Student: Which surface of this Flavobacterium lipocalin family protein does the antibody Fv cover?
Target: MKKLFLLVATILSISFTGCSKDDDNSSSASQHELILGSWRFSQEGSIINGQEVLDSYDNAAPQCGFDYVEFRSSSEIKEYIYDTDINSNCMNFLNSGNWSLSGTNQLSITFDSSTTINEILVLNQTTLKVKYASGGVARIIVFNKI
Starting Fv: VH: EVQLQESGPSLVKPSQTLSLTCSVTGDSSDYGSWSWIRKFPGNKLEYMGYINIDGSAGYHPSLKSRISITRDTSKNQYYLQLNSVTTEDTATYYCASQSFNVWGAGTTVTVSS VL: DIVLTQSPATLSVTPGDSVSLSCRASQSIKDDLHWYQQKSHESPRLLIKYASELASGIPSRFSGSGSGTDFTLSINSVETEDFGMYFCQQFRMRRFTFGGGTKLEIK

The predicted pose of the binder on its target:
């Protein structure tokens, strides 16, 4: 489980699986409009032998809060990560970064001057699903709208 | 791109308060929190705590009774205060980004009478 | 706390040698491990992210592998600027901990 989503590695020009035919202008609401707001981490995993292998996202301290990201219209992204100290007191980590949409279904997210290129696989009113490369492995994160 | 620089006294007497400043320069707009780390003689690294851009902070429990991390957003400076120091607090002190991809140059503090 | 044990404590090599440095965690941390280099009188420098991802600006002779509890940093054909300390660091738990370090020194 990744408790620190603050740093996502940039992977040069890796072509992920062929993009969806619905990444054109036929969307009823723009990706920019749909992505705004808060999104809770729901599932994470990777592609193994051509298949997605996803597990439930493991929140370290669900009694303190569920980890989430917030996309703001100012292009700012916030990441909220909850944990506890050794005495079970709640801790939270807030990171601030920037996001942008470009090309066909490409979502760039920058934290601490490190940018990750994400391919949007699903984006609708309830679900954001992205794919990115890390260490030569395609990885997936699924978010649910809050 | 950001640069971090620690500043403060190089010598502090036992039982005094150690106060250090981390000055952040450059474009810090995509950074959301900052950490303090120290390296003891013998090369052991210890994470001390962090401060979020909203001013909330968290500390390693072994230091919680003595440590304070604060900020001045108008100066883009972050401060470490460690009370009641002993010779065991002799170390090189670093500030770093939360992902630890950017570190300051470090400042060596000796605690001795 | 999650204890990271690095071995060997010191590794003496000749420039051009290829080497491997070990980091073992006291419990599974999946791939939540970073590697750092610290040369004499310098601050730590991030080398490897998430056990295997090369950090920006780091030469390709550095690589990382492993997951769970056993991790390796490899340097293919050591260069003179590579001598110094190497640390692993876990971020599985927010109480971040560091390994004790491996000193890479010239033979």
């Amino acid at each position: 489980m990744k408790k620190l989503f603050l740093l996502v590695a940039t992977i040069l020009s890796i072509s992920f699986t062929g993009c969806s035919k619905d990444d054109d202008n036929s969307s009823s609401a723009s990706q920019h409009e749909l992505i705004l707001g808060s999104w809770r981490f729901s599932q994470e995993g990777s592609i193994i032998n051509g298949q997605e292998v996803l597990d439930s996202y493991d929140n370290a301290a669900p009694q303190c809060g569920f980890d989430y990201v917030e996309f703001r219209s100012s292009s700012e992204i916030k990441e909220y990560i909850y944990d506890t100290d050794i005495n079970s007191n709640c801790m939270n980590f807030l990171n601030s970064g920037n996001w942008s949409l470009s090309g066909t279904n490409q979502l760039s997210i920058t934290f601490d001057s490190s940018t990750t290129i994400n391919e949007i696989l699903v984006l609708n009113q309830t679900t954001l699903k992205v794919k990115y490369a890390s260490g030569g492995v395609a990885r997936i994160i699924v978010f649910n709208k809050i | 791109e950001v640069q971090l620089q620690e500043s403060g006294p190089s010598l502090v007497k036992p039982s005094q308060t150690l106060s250090l400043t981390c000055s952040v320069t450059g474009d810090s707009s995509d950074y959301g929190s900052w950490s303090w780390i120290r390296k003891f003689p013998g090369n052991k690294l210890e994470y001390m705590g962090y401060i979020n851009i909203d001013g909330s902070a968290g500390y390693h429990p072994s230091l919680k009774s003595r440590i304070s991390i604060t900020r001045d957003t108008s100066k883009n400076q972050y401060y470490l205060q460690l009370n009641s120091v002993t010779t065991e607090d002799t170390a090189t002190y670093y500030c770093a980004s939360q992902s630890f991809n950017v570190w300051g140059a470090g400042t060596t503090v000796t605690v001795s009478s | 706390d999650i204890v990271l044990t690095q071995s060997p404590a010191t590794l003496s090599v000749t420039p051009g040698d290829s080497v491997s440095l070990s980091c073992r965690a006291s419990q599974s941390i999946k791939d939540d491990l970073h590697w750092y280099q610290q040369k004499s009188h310098e601050s730590p420098r991030l080398l490897i992210k998430y056990a295997s991802e090369l950090a920006s600006g780091i030469p390709s002779r550095f690589s990382g592998s492993g997951s769970g509890t056993d991790f390796t940093l490899s340097i293919n054909s050591v260069e003179t600027e590579d001598f110094g300390m190497y640390f692993c660091q876990q971020f599985r738990m927010r109480r971040f901990t560091f390994g004790g370090g491996t000193k890479l020194e010239i033979k």

Tutor: It covers the strands and loops from Ile81 to Asn95 and around Asp112, plus the N-terminal segment. All structures and outcomes here are predictions, untested by experiment. Numbering runs sequentially along each chain, and residues without a heavy-chain or light-chain label are the target's.

Student: Heavy-chain Ser56 has no steady contact, while light-chain Arg94 lies against Leu4, Ile81, Asp83 and Phe93. Weaker or stronger with heavy-chain Ser56Asp/light-chain Arg94Tyr?

Tutor: Weaker, as predicted, with no reliable pose. Arginine's flexible stem and positive tip may suit that greasy, acidic patch, but either edit could be responsible.

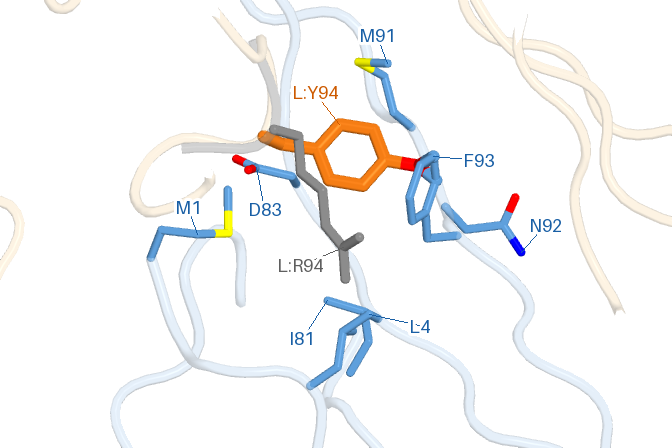
Light-chain Arg94Tyr near Leu4, Ile81, Asp83 and Phe93, with the old side chain gray, the new orange and target residues blue. Dashes in these pictures mark polar contacts in a single prediction; some don't hold up in repeat predictions, and the text doesn't count them.

Student: Heavy-chain Tyr31 hydrogen-bonds to Asp112 and Ser113, and light-chain Met93 grazes Asp83. Is the interaction likely to be reinforced by heavy-chain Tyr31Phe/light-chain Met93Lys?

Tutor: Yes, likely reinforced, and this becomes the current lead. The phenylalanine rests on both residues without those bonds, so the hydroxyl seems dispensable. The lysine finds no steady partner, and the credit can't be divided.

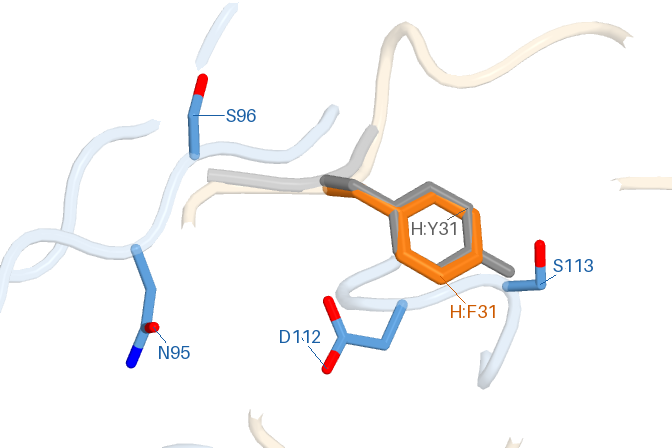
Heavy-chain Tyr31Phe beside Asp112 and Ser113.

Student: Heavy-chain Ser97, in CDR-H3, sits against Asp112. How does the Ser97Gly mutant bind compared with the current lead?

Tutor: More weakly, the prediction says. Glycine hardly reaches Asp112, and new hydrogen bonds elsewhere, to Asn98 and Lys3, don't compensate. Serine may provide a snug fit or steady the loop.

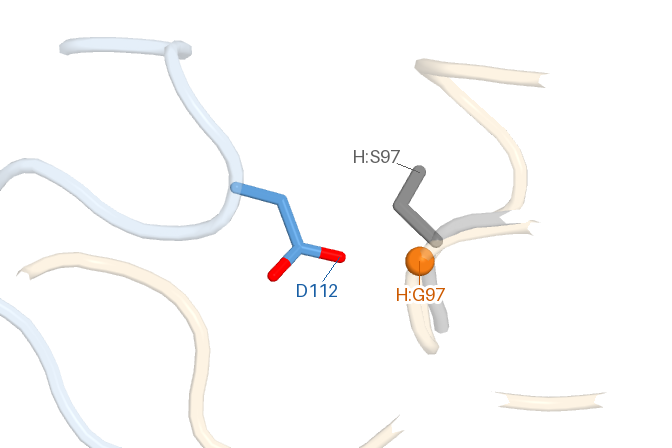
Heavy-chain Ser97Gly beside Asp112.

Student: Heavy-chain Ser29 brushes Asn98. Does Ser29Lys reduce binding?

Tutor: No, predicted binding holds about level, and the current lead stays. Lysine leans on Asn98 and hydrogen-bonds to it through its own backbone, but such contacts at the rim apparently add little.

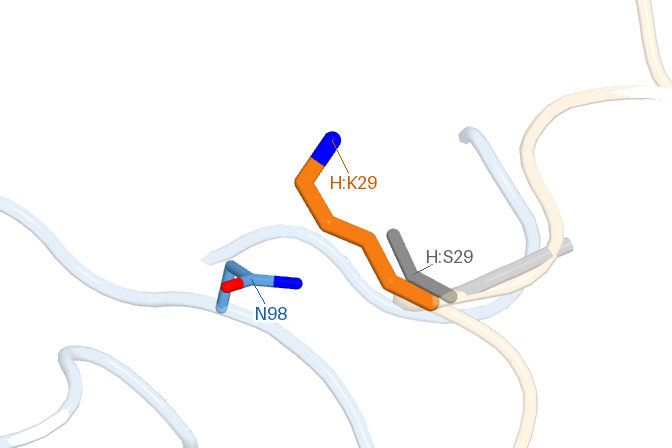
Heavy-chain Ser29Lys beside Asn98.

Student: Heavy-chain Asp30 touches Thr110 and bonds to the backbone of Asp112 and Ser113. Light-chain Arg95 rests on Ile86. Weaker or stronger with heavy-chain Asp30Leu/light-chain Arg95Trp?

Tutor: Much weaker in the prediction, with no dependable pose. Leucine's side chain cannot hydrogen-bond, and tryptophan may be too bulky; either could matter.

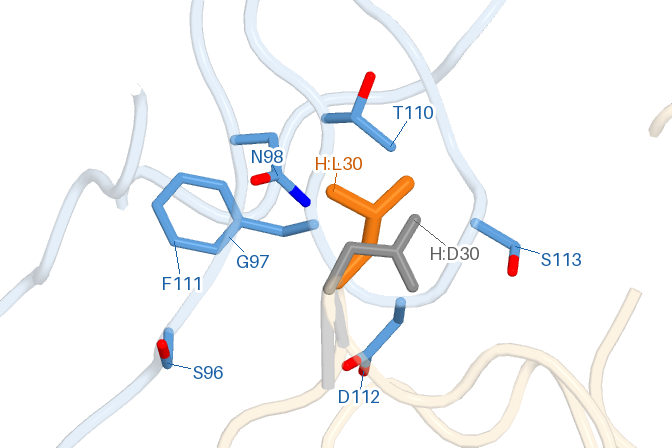
Heavy-chain Asp30Leu laid onto the earlier pose, near Thr110, Asp112 and Ser113.

Student: Take that light-chain arginine against Ile86 alone. Is the interaction likely to be reinforced by Arg95Met?

Tutor: Yes, likely reinforced by a wide margin, making a new current lead. The methionine settles against Asp85 and Met91, while light-chain Lys93 gains a salt bridge to Asp83. A slim, uncharged chain probably fits beside Met91 and lets its neighbours settle.

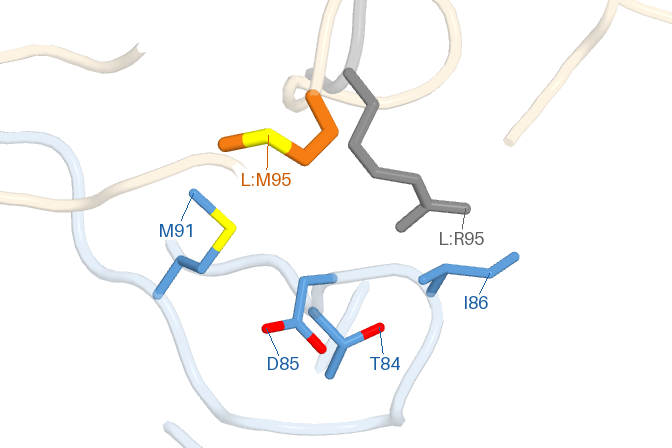
Light-chain Arg95Met among Asp85, Ile86 and Met91.

Student: In CDR-H1, heavy-chain Phe31 lies on Asp112 and Ser113, and heavy-chain Gly32 bonds through its backbone to Asn95. How does Phe31Trp/Gly32Asp compare?

Tutor: It is predicted to bind far more weakly, without a trustworthy pose. Both residues grow, which may crowd the loop's close approach.

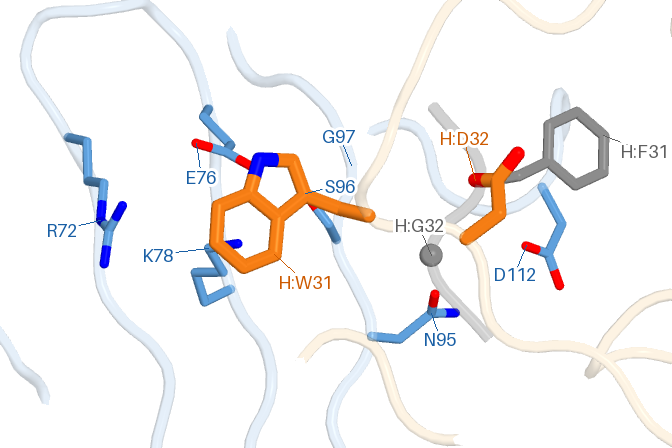
Heavy-chain Phe31Trp/Gly32Asp laid onto the earlier pose, near Asn95, Ser96 and Asp112.

Student: Heavy-chain Ile53 touches Leu94, and light-chain Phe91 touches and backbone-bonds to Lys3. Does heavy-chain Ile53Trp/light-chain Phe91Tyr reduce binding?

Tutor: No, it increases predicted binding and becomes the current lead. The tryptophan spreads across Lys78, Tyr80, Leu94, Asn95 and Ser96 and hydrogen-bonds to Asn95's backbone. The tyrosine moves to Leu4, and heavy-chain Phe31 gains a backbone bond with Ser96. A broad ring plausibly suits this strand face, though neither edit is tested alone.

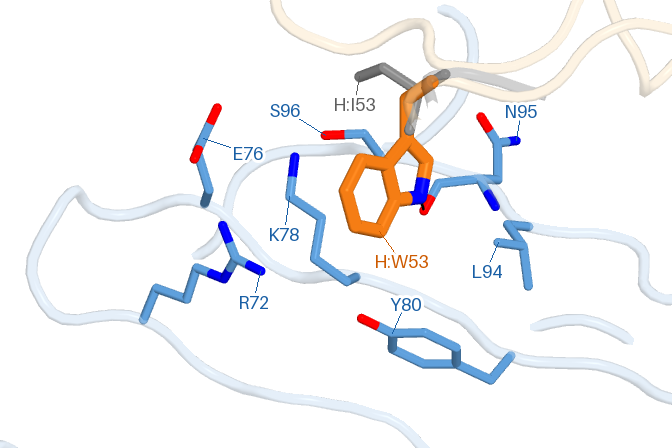
Heavy-chain Ile53Trp by Lys78, Tyr80, Leu94, Asn95 and Ser96.

Student: Heavy-chain Ser99 hydrogen-bonds to Asp112, and light-chain Arg94 still meets Leu4, Ile81, Asp83 and Phe93. Weaker or stronger with heavy-chain Ser99Asp/light-chain Arg94Tyr?

Tutor: Far weaker, as modelled. The Fv adopts a different pose, with the aspartate salt-bridging Arg72 and Lys78 and the tyrosine on Asp85 and Met91. Repulsion from Asp112 is a plausible cause, as is losing the arginine.

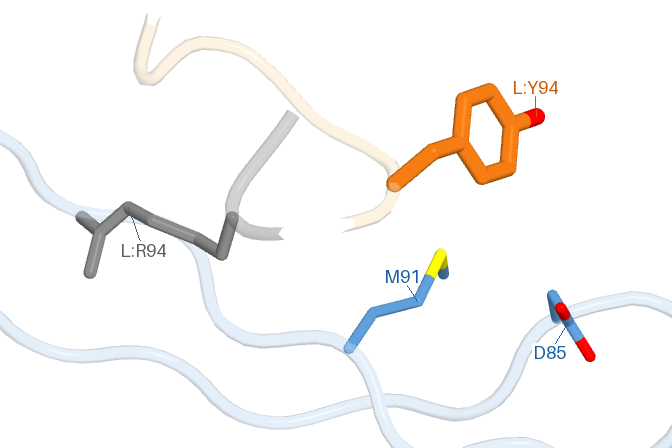
Light-chain Arg94Tyr near Asp85 and Met91, with the old binder laid onto the new pose.

Student: Heavy-chain Ser56, in CDR-H2, now skims Asn92 and Leu94. Is the interaction likely to be reinforced by Ser56Leu?

Tutor: No, likely undermined severely. Leucine finds no steady contact, and amid other shifts, heavy-chain Phe31 loses its Ser96 bond and light-chain Tyr91 leaves Leu4. Local contacts don't explain so large a drop.

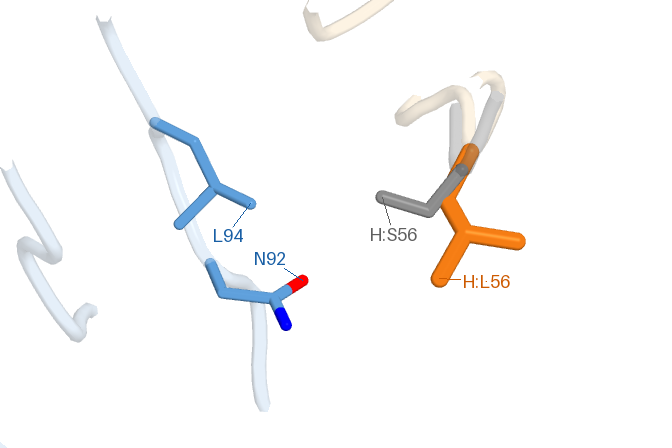
Heavy-chain Ser56Leu near Asn92 and Leu94.

Student: Heavy-chain Gly32 bonds to Asn95, while heavy-chain Ser33 only grazes Leu94 and Asn95. How does Gly32Ser/Ser33Leu compare?

Tutor: Its predicted binding is much weaker. The new serine bonds to the backbone of Asn92 and Leu94, and the leucine reaches Met91 and Phe93. But heavy-chain Phe31 loses Ser96 and heavy-chain Tyr50 loses Phe93, so the added bulk seems to displace useful contacts.

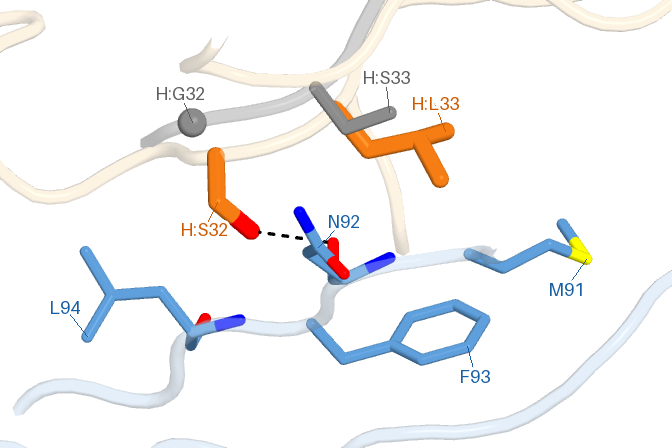
Heavy-chain Gly32Ser/Ser33Leu by Met91, Asn92, Phe93 and Leu94, with the old binder laid onto the new pose.

Student: Heavy-chain Ser97 now lightly touches Asp112, and light-chain Arg94 holds its patch around Asp83 and Phe93. Does heavy-chain Ser97Arg/light-chain Arg94Phe reduce binding?

Tutor: Yes, it sharply reduces predicted binding, and no convincing pose emerges. The new arginine may lack room despite the nearby acid. An aromatic replacing light-chain Arg94 again accompanies a loss, though always alongside another edit.

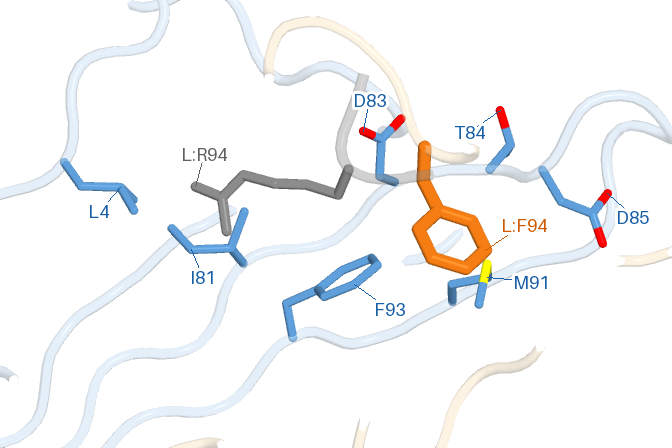
Light-chain Arg94Phe laid onto the earlier pose, near Leu4, Ile81, Asp83 and Phe93.

Student: Heavy-chain Phe31 contacts Ser96, Asp112 and Ser113, next to heavy-chain Gly32 on Asn95. Weaker or stronger with Phe31Tyr/Gly32Ile?

Tutor: Much weaker by prediction. The pose changes, leaving the tyrosine without a steady partner and the isoleucine on Tyr68 and Ile146. Tyrosine fits the original site in the starting design, so I suspect the branched isoleucine.

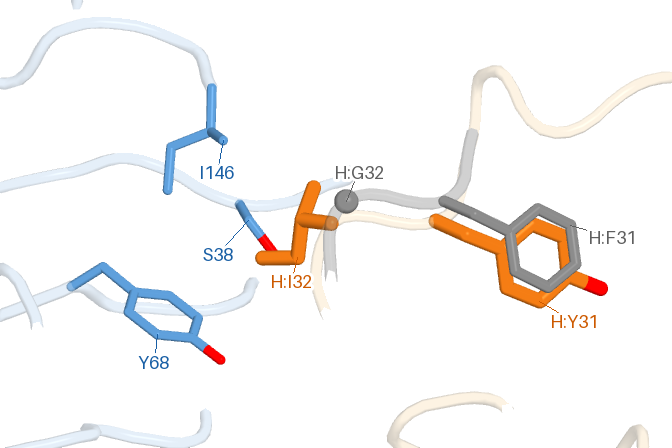
Heavy-chain Phe31Tyr/Gly32Ile near Tyr68 and Ile146, with the old binder laid onto the new pose.

Student: Heavy-chain Asn52 bonds to the backbone of Asn92 and Leu94, and heavy-chain Ser97 brushes Asp112. Is the interaction likely to be reinforced by Asn52Arg/Ser97Thr?

Tutor: No, likely undermined badly, with the pose left uncertain. A short amide can pair with exposed strand backbone where arginine probably overshoots, though the threonine may contribute.

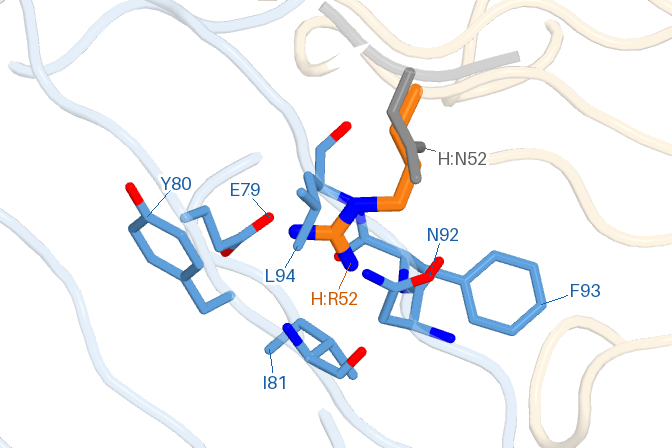
Heavy-chain Asn52Arg laid onto the earlier pose, near Asn92, Phe93 and Leu94.

Student: Heavy-chain Gly58 barely reaches Met91, and light-chain Tyr50 rests on Lys3 and Leu7. How does heavy-chain Gly58Arg/light-chain Tyr50Phe compare?

Tutor: It is expected to bind more weakly. The arginine touches Met91 and bonds to Asn92, but the phenylalanine keeps only Leu7. Heavy-chain Tyr50 also stops resting on Asn92 and light-chain Arg94 leaves Ile81, which may outweigh the gains.

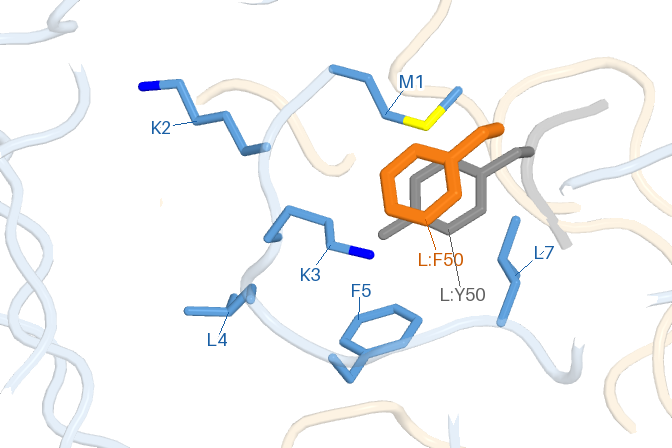
Light-chain Tyr50Phe near Lys3 and Leu7.

Student: Heavy-chain Phe31 meets Ser96, Asp112 and Ser113. Heavy-chain Tyr50 covers Met91 through Phe93 and bonds to Asn92's backbone. Does Phe31Leu/Tyr50Phe reduce binding?

Tutor: Yes, it reduces predicted binding. The leucine keeps only Asp112, and the new phenylalanine loses Met91 and the hydrogen bond. Bonds to Asn95 disappear too. The lost ring, the lost hydroxyl or both may matter.

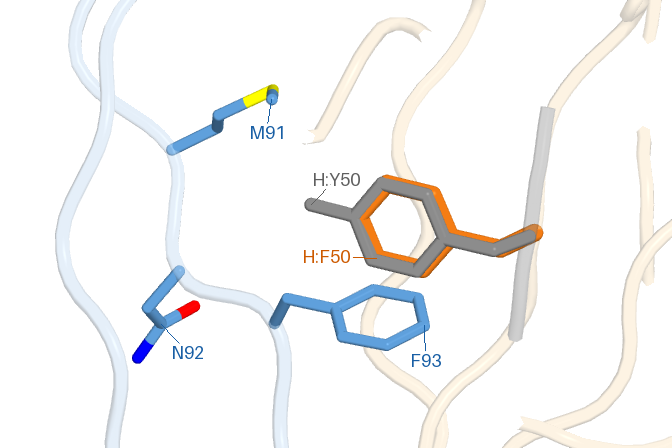
Heavy-chain Tyr50Phe beside Met91, Asn92 and Phe93.

Student: Heavy-chain Asn52 grips the backbone of Asn92 and Leu94, and light-chain Asp31 salt-bridges Lys3. Weaker or stronger with heavy-chain Asn52Trp/light-chain Asp31Gln?

Tutor: Far weaker in the model, with no credible pose. Tryptophan probably cannot reproduce the amide's close bonding, and glutamine gives up the charge pair. Their shares are unclear.

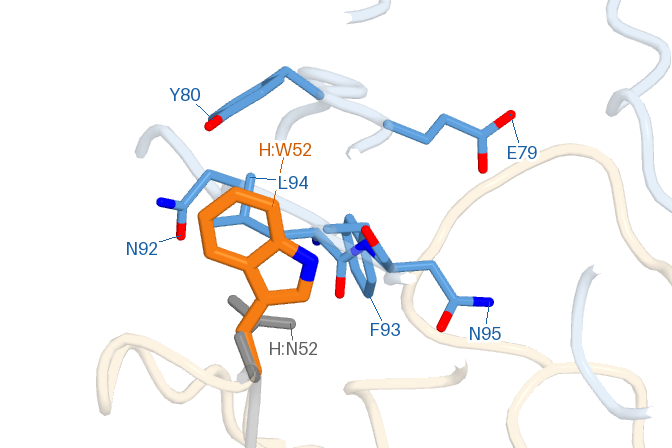
Heavy-chain Asn52Trp laid onto the earlier pose, near Asn92, Phe93 and Leu94.

Student: Which design is best overall?

Tutor: The one carrying heavy-chain Tyr31Phe/Ile53Trp and light-chain Phe91Tyr/Met93Lys/Arg95Met. It has a confidently modelled interface and is predicted to bind far better than the start.
Final Fv: VH: EVQLQESGPSLVKPSQTLSLTCSVTGDSSDFGSWSWIRKFPGNKLEYMGYINWDGSAGYHPSLKSRISITRDTSKNQYYLQLNSVTTEDTATYYCASQSFNVWGAGTTVTVSS VL: DIVLTQSPATLSVTPGDSVSLSCRASQSIKDDLHWYQQKSHESPRLLIKYASELASGIPSRFSGSGSGTDFTLSINSVETEDFGMYFCQQYRKRMFTFGGGTKLEIK

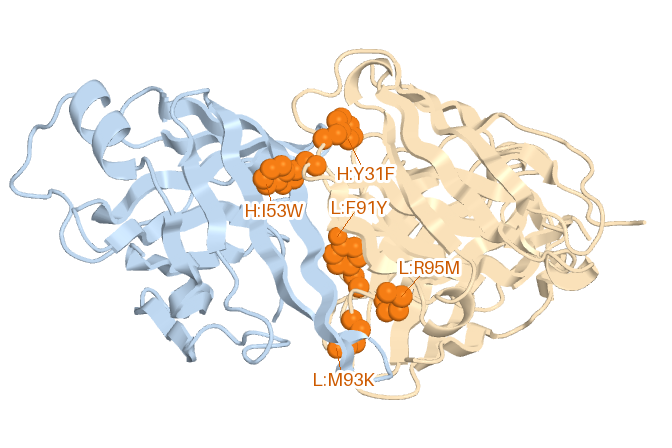
The whole final complex, with the target pale blue, the binder pale orange and side chains that differ from the start as orange spheres.

Student: So what does this target want from a binder?

Tutor: Along the strand from Met91 to Ser96, the predictions favor aromatic cover with backbone hydrogen bonds, from heavy-chain Tyr50 and Trp53, and a compact amide at heavy-chain Asn52. Around Asp112 they favor the ring of heavy-chain Phe31 and the small polar heavy-chain Asp30, Ser97 and Ser99.

Near Asp83 they favor the positive light-chain Lys93 and Arg94, and beside Met91 the flexible, uncharged light-chain Met95, the clearest gain from a single edit. Light-chain Asp31, Tyr50 and Tyr91 hold the N-terminal segment with a charge pair and aromatic packing.

They disfavor leucine at heavy-chain Ser56 and glycine at heavy-chain Ser97. More tentatively, since the evidence comes from paired edits, they argue against enlarging heavy-chain Gly32 or Asn52, placing an acid opposite Asp112, or swapping light-chain Arg94 for an aromatic.